Engineer: The binder covers a helix and the neighbouring loops of a Halieaceae 8-oxo-dGTP diphosphatase, a surface mixing hydrophobic and charged side chains.

The target sequence: MPNTEPKVSLKVAVGVVVRGTQVCLSRRRAEQHLAGLWEFPGGKIESGETSQEALHRELFEELGILVNASEPLQTVGHDYASRRVELQCWFVTDFSGEPVGKEGQEVTWVAIDECGEYPMPPPNRVILDSLRRRLASGQVK

The starting 76-residue minibinder: MALFRFRFSPRLRRVYAENRERLAEIGRRLVEAVASGDAEERRRARRELEERYGLKLNEILSLAYYFQEERERARR

Here is the predicted structure of the unmutated complex.
């Protein structure tokens, strides 16, 4: 019998935007939780949105790109003090435009095998591992 | 694989039907500005949609993705 109390949960759409052997990372702004760390771009799924709609909206707002296609990659749960955060991660290789930090954040392309040199929140390291596994399996489209 | 698109809301459908030629022009400009990295033109096109036509972000994205699909089909 499940013995869990309801928790307020936050659902976040995350874009793992890949070009060749590089992935797009953005740096958390000073006003955000875990400021100064690098992460995959994304944001809160709003009421009335699907996860994919939220992904495409957030990538347009944060990076200025239009995503032509996206695929589910990984869902990562993480418990914080007052809420559980669920990261719904999408693999993105088909888009138009050049990612650039539209909200004042730093944005850069990082070689996937060098991402370990960037300080990231723990859930983002799980996402990175999933990306590496996907690419190693030869299932890159 | 089908290209992603947002559904047009009933309001966007009506505004688009009433302003088809102008909104198609702006939508194509927005999509091309994104593709070419022209951040100033992207802002101008978005601002025109917001200020002249009262479109909200989700409606602007619906329009943008409609014309993104058009652009991608034409490139094949």
């Amino acid at each position: 019998m499940p013995n869990t109390e309801p928790k307020v949960s936050l659902k976040v759409a995350v874009g793992v935007v890949v070009r060749g052997t590089q992935v797009c990372l953005s740096r958390r702004r000073a006003e955000q939780h875990l400021a100064g760390l690098w992460e995959f771009p994304g944001g809160k799924i709003e009421s009335g949105e699907t996860s994919q709609e939220a992904l495409h909206r957030e990538l347009f707002e944060e990076l200025g790109i239009l995503v032509n296609a996206s695929e589910p990659l990984q869902t990562v749960g993480h418990d914080y003090a007052s809420r559980r955060v669920e990261l719904q991660c999408w693999f993105v290789t088909d888009f138009s435009g050049e990612p650039v930090g539209k909200e004042g954040q730093e944005v850069t392309w990082v070689a996937i095998d060098e991402c370990g040199e960037y300080p990231m929140p723990p859930p983002n390291r799980v996402i990175l591992d999933s990306l590496r596994r996907r690419l190693a399996s030869g299932q890159v489209k | 694989m089908a290209l992603f698109r947002f559904r047009f809301s009933p309001r966007l459908r009506r505004v688009y039907a009433e302003n088809r030629e102008r909104l198609a022009e702006i939508g194509r400009r927005l999509v091309e500005a994104v593709a070419s990295g022209d951040a100033e033109e992207r802002r101008r096109a978005r601002r025109e949609l917001e200020e002249r036509y009262g479109l909200k972000l989700n409606e602007i994205l619906s329009l943008a993705y409609y014309f993104q699909e058009e652009r991608e089909r034409a490139r094949r």

Analyst: Every structure and outcome here is a computed prediction, with no laboratory measurement behind it.

Engineer: The first step is Phe4Tyr. This binder loop residue rests against target Gln52, Glu53 and His56, with a backbone hydrogen bond to target Asn68. Is the variant a stronger or weaker candidate?

Analyst: Stronger, by prediction, so it becomes the parent sequence, the base for further edits. Tyr4 holds no steady target contact, so the contacts don't explain the gain.

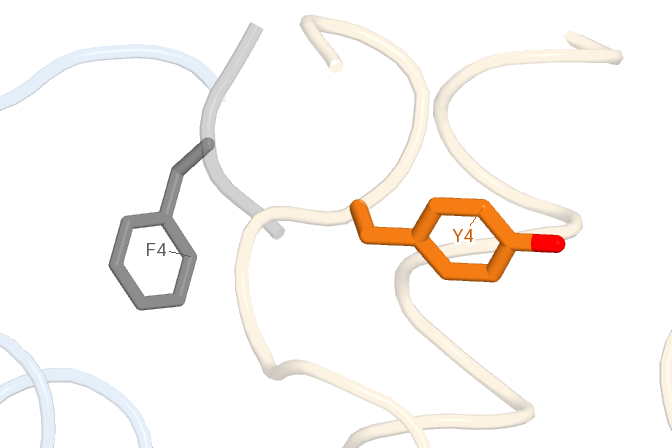
Phe4Tyr, with the old binder overlaid on the new pose, old side chain gray and new orange; target residues, otherwise blue, are too distant to appear. Here and below, any dashes link polar atoms that lie close in one sampled model; the text goes by what most predictions agree on, which may be fewer bonds.

Engineer: Tyr65Gln edits binder helix 3, where the tyrosine lies against target His56, Leu66 and Val67 and hydrogen-bonds to Val67's backbone. Tighter or looser?

Analyst: Far looser, as modelled. Glutamine only grazes His56 and Val67, and binder Gln68 loses its hold on target Leu66 and Asn68. The ring probably supports neighbouring contacts too.

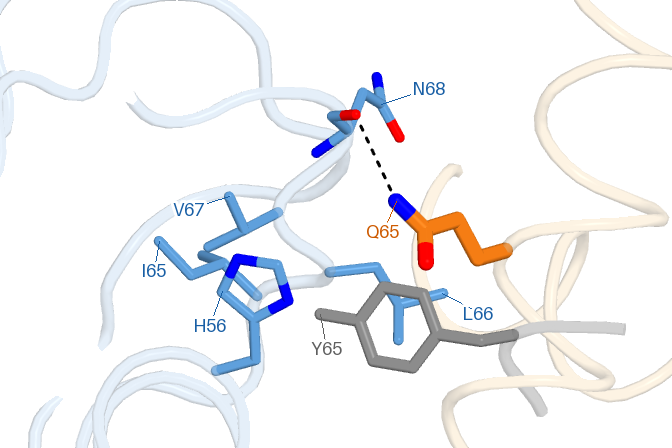
Tyr65Gln beside target His56, Leu66 and Val67.

Engineer: Val34Gln comes with Arg46Lys. Val34, in binder helix 1, touches target Ile65 and Leu66; Arg46, in helix 2, salt-bridges target Glu61. How is binding affected?

Analyst: Very negatively, in the prediction. The binder sits differently, with Gln34 skimming target Phe60 and Glu61 and Lys46 lacking a steady partner. Lost hydrophobic packing, lysine's shorter reach, or both could be responsible.

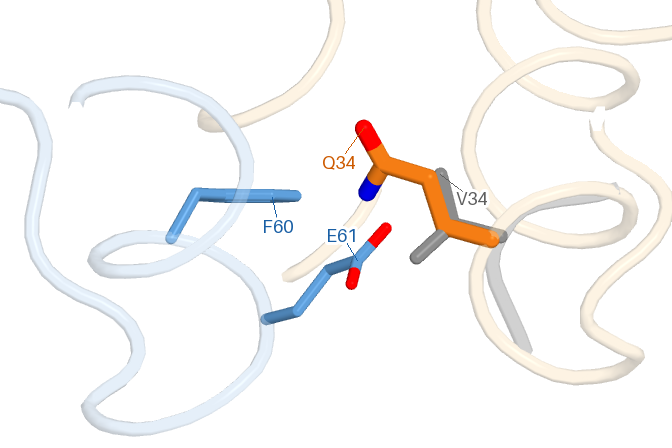
Val34Gln near target Phe60 and Glu61, with the old binder overlaid on the new pose.

Engineer: In binder helix 3, Leu61 meets target Arg57 and Phe60, while Ala64 brushes target Leu66. Are Leu61Arg and Ala64Pro together predicted to strengthen or weaken binding?

Analyst: To weaken it greatly. No reliable placement emerges. Arginine may be repelled by Arg57, and proline may disrupt the helix, but their effects can't be separated.

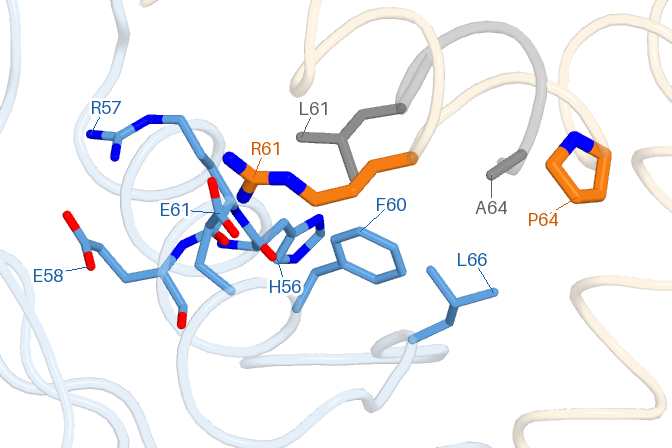
Leu61Arg and Ala64Pro overlaid on the earlier pose, near target Arg57, Phe60 and Leu66.

Engineer: Arg42, in binder helix 2, leans on target Phe60. What does Arg42Trp do to the thermodynamic favourability of binding?

Analyst: Predicted favourability drops sharply. The binder can't be placed with confidence, perhaps because the rigid, bulky indole doesn't fit.

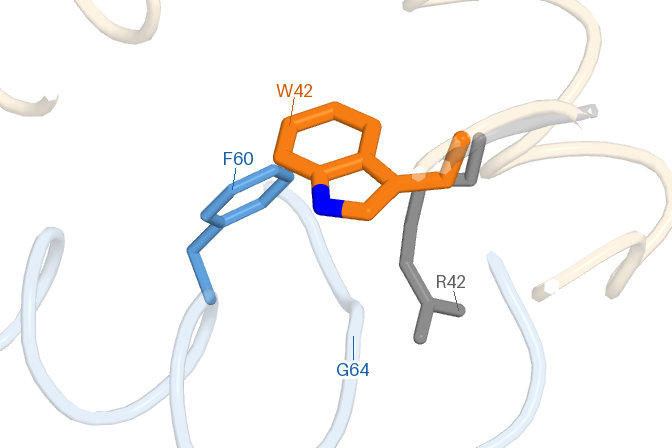
Arg42Trp overlaid on the earlier pose, near target Phe60 and Gly64.

Engineer: Would Arg42Thr, at that same Phe60 contact, make a stronger or weaker candidate?

Analyst: Much weaker, the prediction suggests. Threonine still touches Phe60, though binder Phe6 loses target His56. With small and large replacements both faring badly, arginine's long, flexible, charged side chain may be what suits this spot.

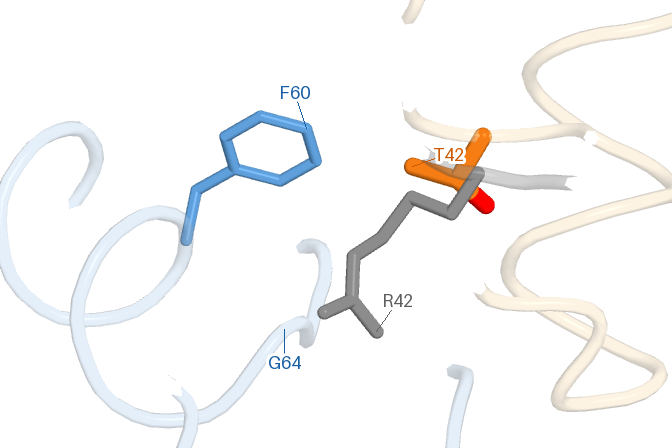
Arg42Thr beside target Phe60 and Gly64.

Engineer: Arg42Lys changes that Phe60 contact alongside Leu57Gln in binder helix 3, where leucine nestles against target Arg57, Phe60 and Glu61. Tighter or looser?

Analyst: Predicted to be far looser, with no dependable pose. Lysine keeps the charge but not arginine's flat tip, and glutamine makes a hydrophobic contact polar. Either could matter.

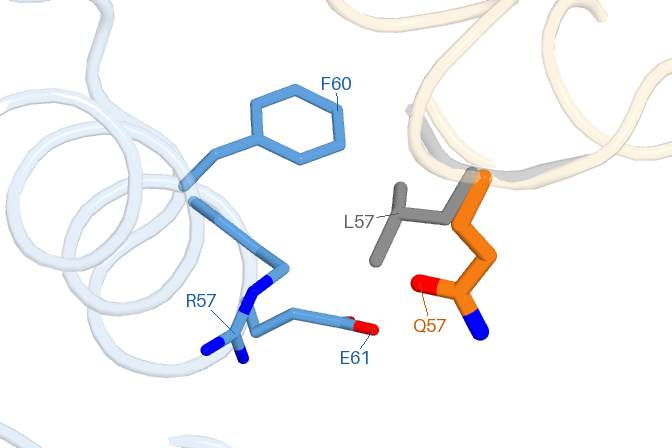
Leu57Gln overlaid on the earlier pose, near target Arg57, Phe60 and Glu61.

Engineer: Tyr65Leu replaces the ring against target His56, Leu66 and Val67, while Glu72Arg changes a helix 3 contact with target Asn68. How does binding respond?

Analyst: Negatively, as computed. Arg72 forms a salt bridge with target Asp94, but Leu65 makes only glancing contact and binder Gln68 loses its partners. Leucine probably can't replace tyrosine's reach and hydroxyl, though neither edit is isolated.

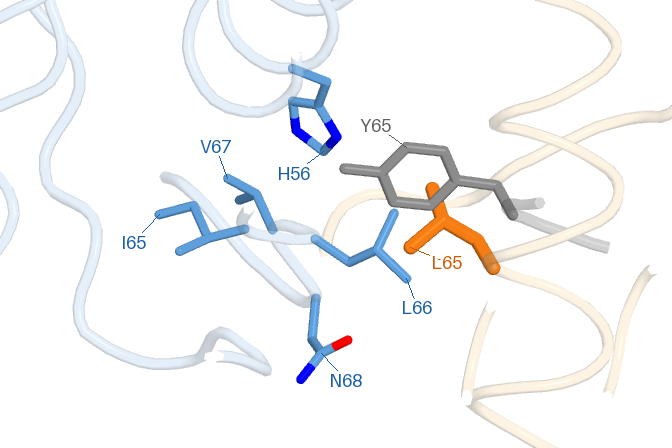
Tyr65Leu beside target His56, Val67 and Asn68.

Engineer: Binder loop residue Phe6 touches target Glu53 and His56; Asn58, in binder helix 3, hardly reaches target Glu49 and Arg57. Should Phe6Tyr with Asn58Lys strengthen or weaken binding?

Analyst: They are predicted to strengthen it, and both join Phe4Tyr in the parent sequence. Tyr6 hydrogen-bonds to His56, while Lys58 grazes target Gly48 and Glu53. The new bond, the positive charge near acidic residues, or both may help.

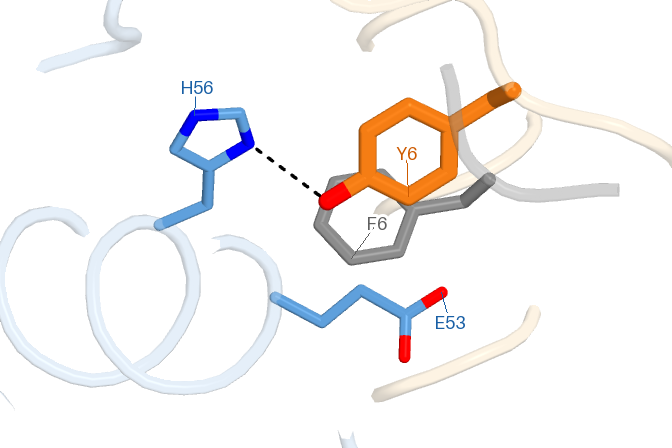
Phe6Tyr beside target Glu53 and His56.

Engineer: Arg46Met replaces the binder arginine paired with target Glu61. Does binding become more or less favourable?

Analyst: Less, by prediction. Methionine settles against target Phe60, and binder Lys58 pairs with target Glu46, but these apparently don't repay the lost salt bridge.

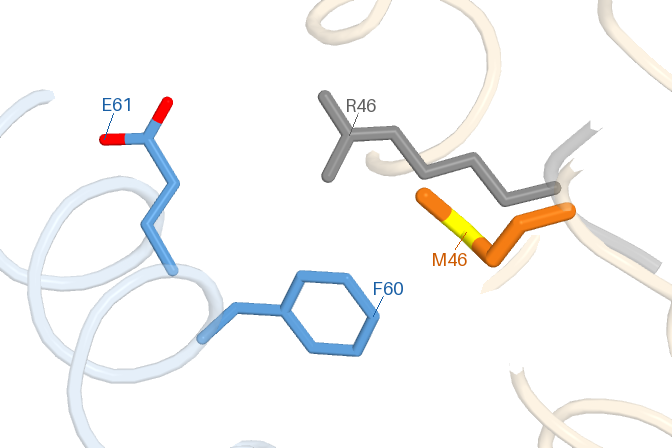
Arg46Met beside target Phe60 and Glu61.

Engineer: Binder Gln68, in helix 3, touches target Leu66 and hydrogen-bonds to target Asn68. Is Gln68Asn a stronger or weaker candidate?

Analyst: Weaker, as modelled. It keeps both contacts and adds a hydrogen bond to target Ser96, yet binder Tyr6 loses its bond to target His56, and binder Val34 loses target Ile65. The shorter side chain may pull the binder out of alignment.

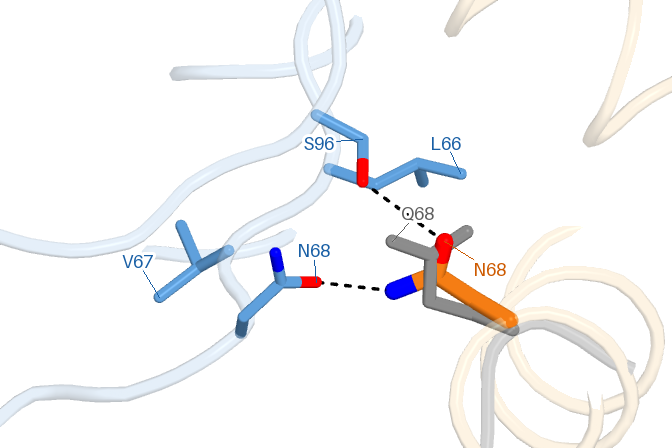
Gln68Asn beside target Leu66, Asn68 and Ser96.

Engineer: Now Gln68Asn comes with Leu57Ile, at the contact with target Arg57, Phe60 and Glu61. Tighter or looser?

Analyst: Looser is the prediction. Both positions keep their partners and bonds to target Ser96 appear, but binder Tyr6 again loses its hydrogen bond, suggesting the same cost as Gln68Asn alone.

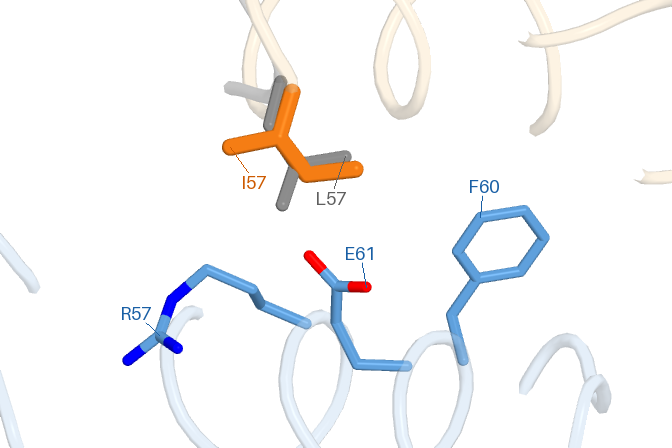
Leu57Ile beside target Arg57, Phe60 and Glu61.

Engineer: Tyr65Gln returns on the current parent sequence, whose tyrosine still meets target His56, Leu66 and Val67. How is binding affected?

Analyst: Very negatively, as computed. Glutamine makes only faint contact, and binder Tyr6, Gln68 and Glu72 each lose an interaction. A new salt bridge from binder Lys58 to target Glu53 seemingly can't make up for the ring.

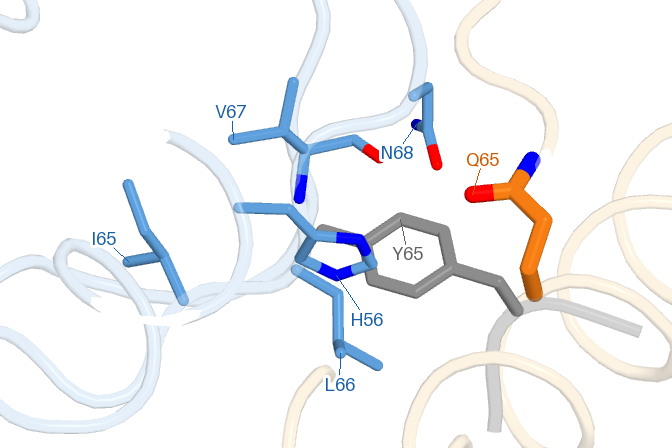
Tyr65Gln beside target His56, Val67 and Asn68.

Engineer: Leu30, in binder helix 1, just brushes target Phe60. Is Leu30Phe expected to strengthen or weaken binding?

Analyst: It is expected to weaken it. The ring lies against Phe60, but binder Val34 loses target Ile65 and binder Ala64 loses target Leu66. The added bulk may prop those surfaces apart.

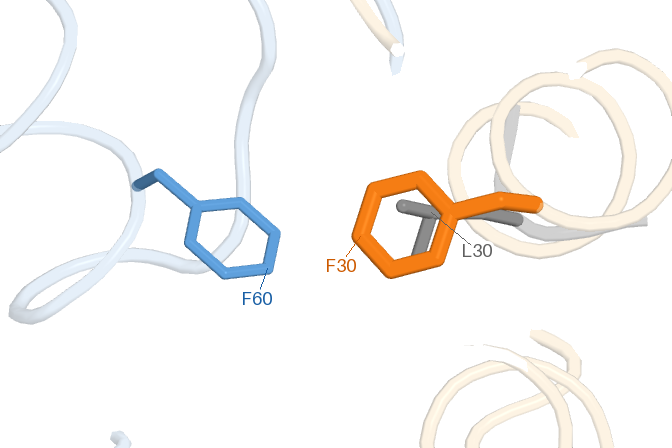
Leu30Phe beside target Phe60.

Engineer: Leu3Arg changes a binder loop contact with target Asn68, together with Tyr65Gln at the site against target His56, Leu66 and Val67. What happens to favourability?

Analyst: It goes down in the prediction. Arg3 touches target Ala69 and salt-bridges target Asp94, while Gln65 hydrogen-bonds to His56 and Val67's backbone. Binder Tyr6, Gln68 and Glu72 still lose interactions. The drop is smaller than with Tyr65Gln alone, so Arg3 may partly compensate.

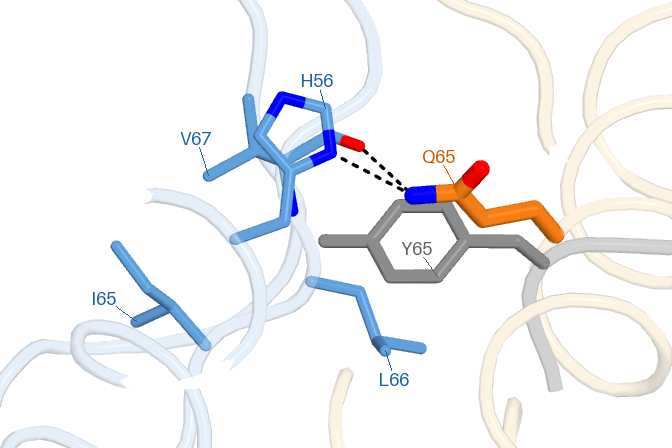
Tyr65Gln beside target His56, Leu66 and Val67.

Engineer: Arg46Gln and Glu72Asp alter the salt bridge to target Glu61 and the contact with target Asn68. A stronger or weaker candidate?

Analyst: Far weaker, by prediction. Gln46 scarcely reaches target Phe60, Asp72 only skims Asn68, and binder Tyr6 and Gln68 lose their hydrogen bonds. Either shortened side chain could be responsible.

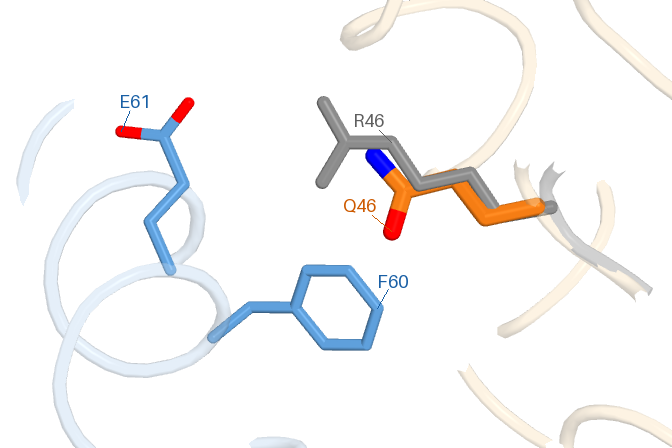
Arg46Gln beside target Phe60 and Glu61.

Engineer: Arg46Ile replaces that same Glu61 partner, alongside Leu57Ile against target Arg57, Phe60 and Glu61. Tighter or looser?

Analyst: Neither, really; predicted binding is about the same, and the parent sequence stays. Ile46 rests on Phe60, Ile57 keeps its partners, and binder Lys58 gains salt bridges to target Glu46 and Glu49. These may offset the lost Glu61 bridge and reduced packing elsewhere.

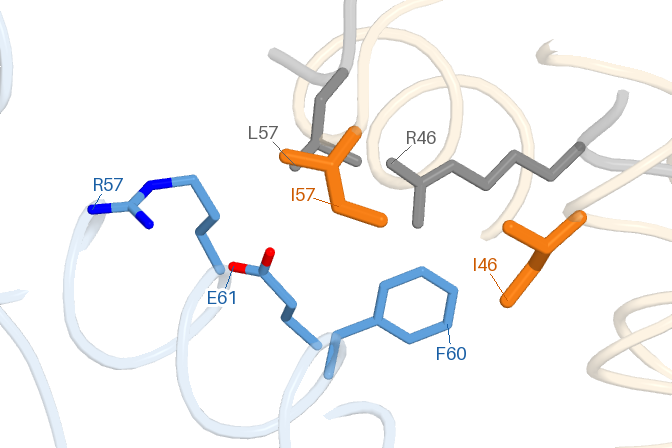
Leu57Ile and Arg46Ile beside target Arg57, Phe60 and Glu61.

Engineer: Which design comes out best overall?

Analyst: The one carrying Phe4Tyr, Phe6Tyr and Asn58Lys, predicted to be far better than the start, with a confidently modelled interface. Here binder Tyr4 does engage the target, hydrogen-bonding to Glu53 and lying against Glu53 and His56.

Its sequence: MALYRYRFSPRLRRVYAENRERLAEIGRRLVEAVASGDAEERRRARRELEERYGLKLKEILSLAYYFQEERERARR

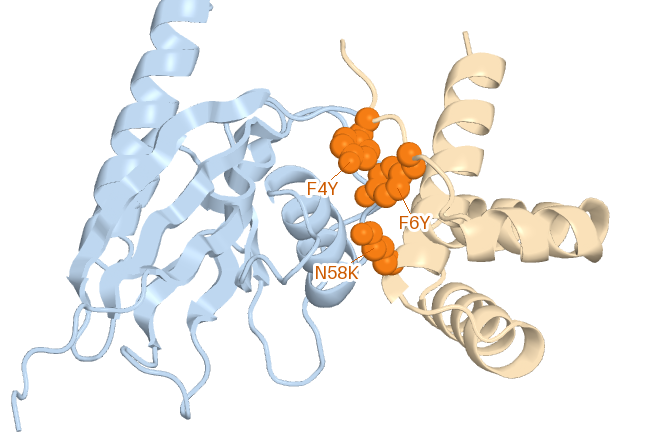
The final complex, target pale blue and binder pale orange, with side chains changed from the start as orange spheres.

Engineer: So what does this target want from a binder?

Analyst: The predictions favour a hydrophobic centre, with binder Leu57 and Leu61 against target Phe60 and Arg57, and compact Val34 and Ala64 against target Leu66. Binder position 65 does best as tyrosine, which supplies both ring packing and a bond to the backbone of target Val67.

Around that centre, they favour binder Arg42 against target Phe60, Gln68 reaching target Asn68, and loop tyrosines at 4 and 6 by target Glu53 and His56, although Tyr6 shares its credit with Lys58. Binder Arg46 usefully pairs with target Glu61, but isoleucine there is tolerated alongside Leu57Ile.

They argue against replacing binder Tyr65 or Arg42, shortening Gln68 or enlarging Leu30. Polar residues in the centre and proline in helix 3 also look risky, though that evidence comes from paired edits. A new contact can cost existing ones elsewhere, so judge each edit across the whole interface.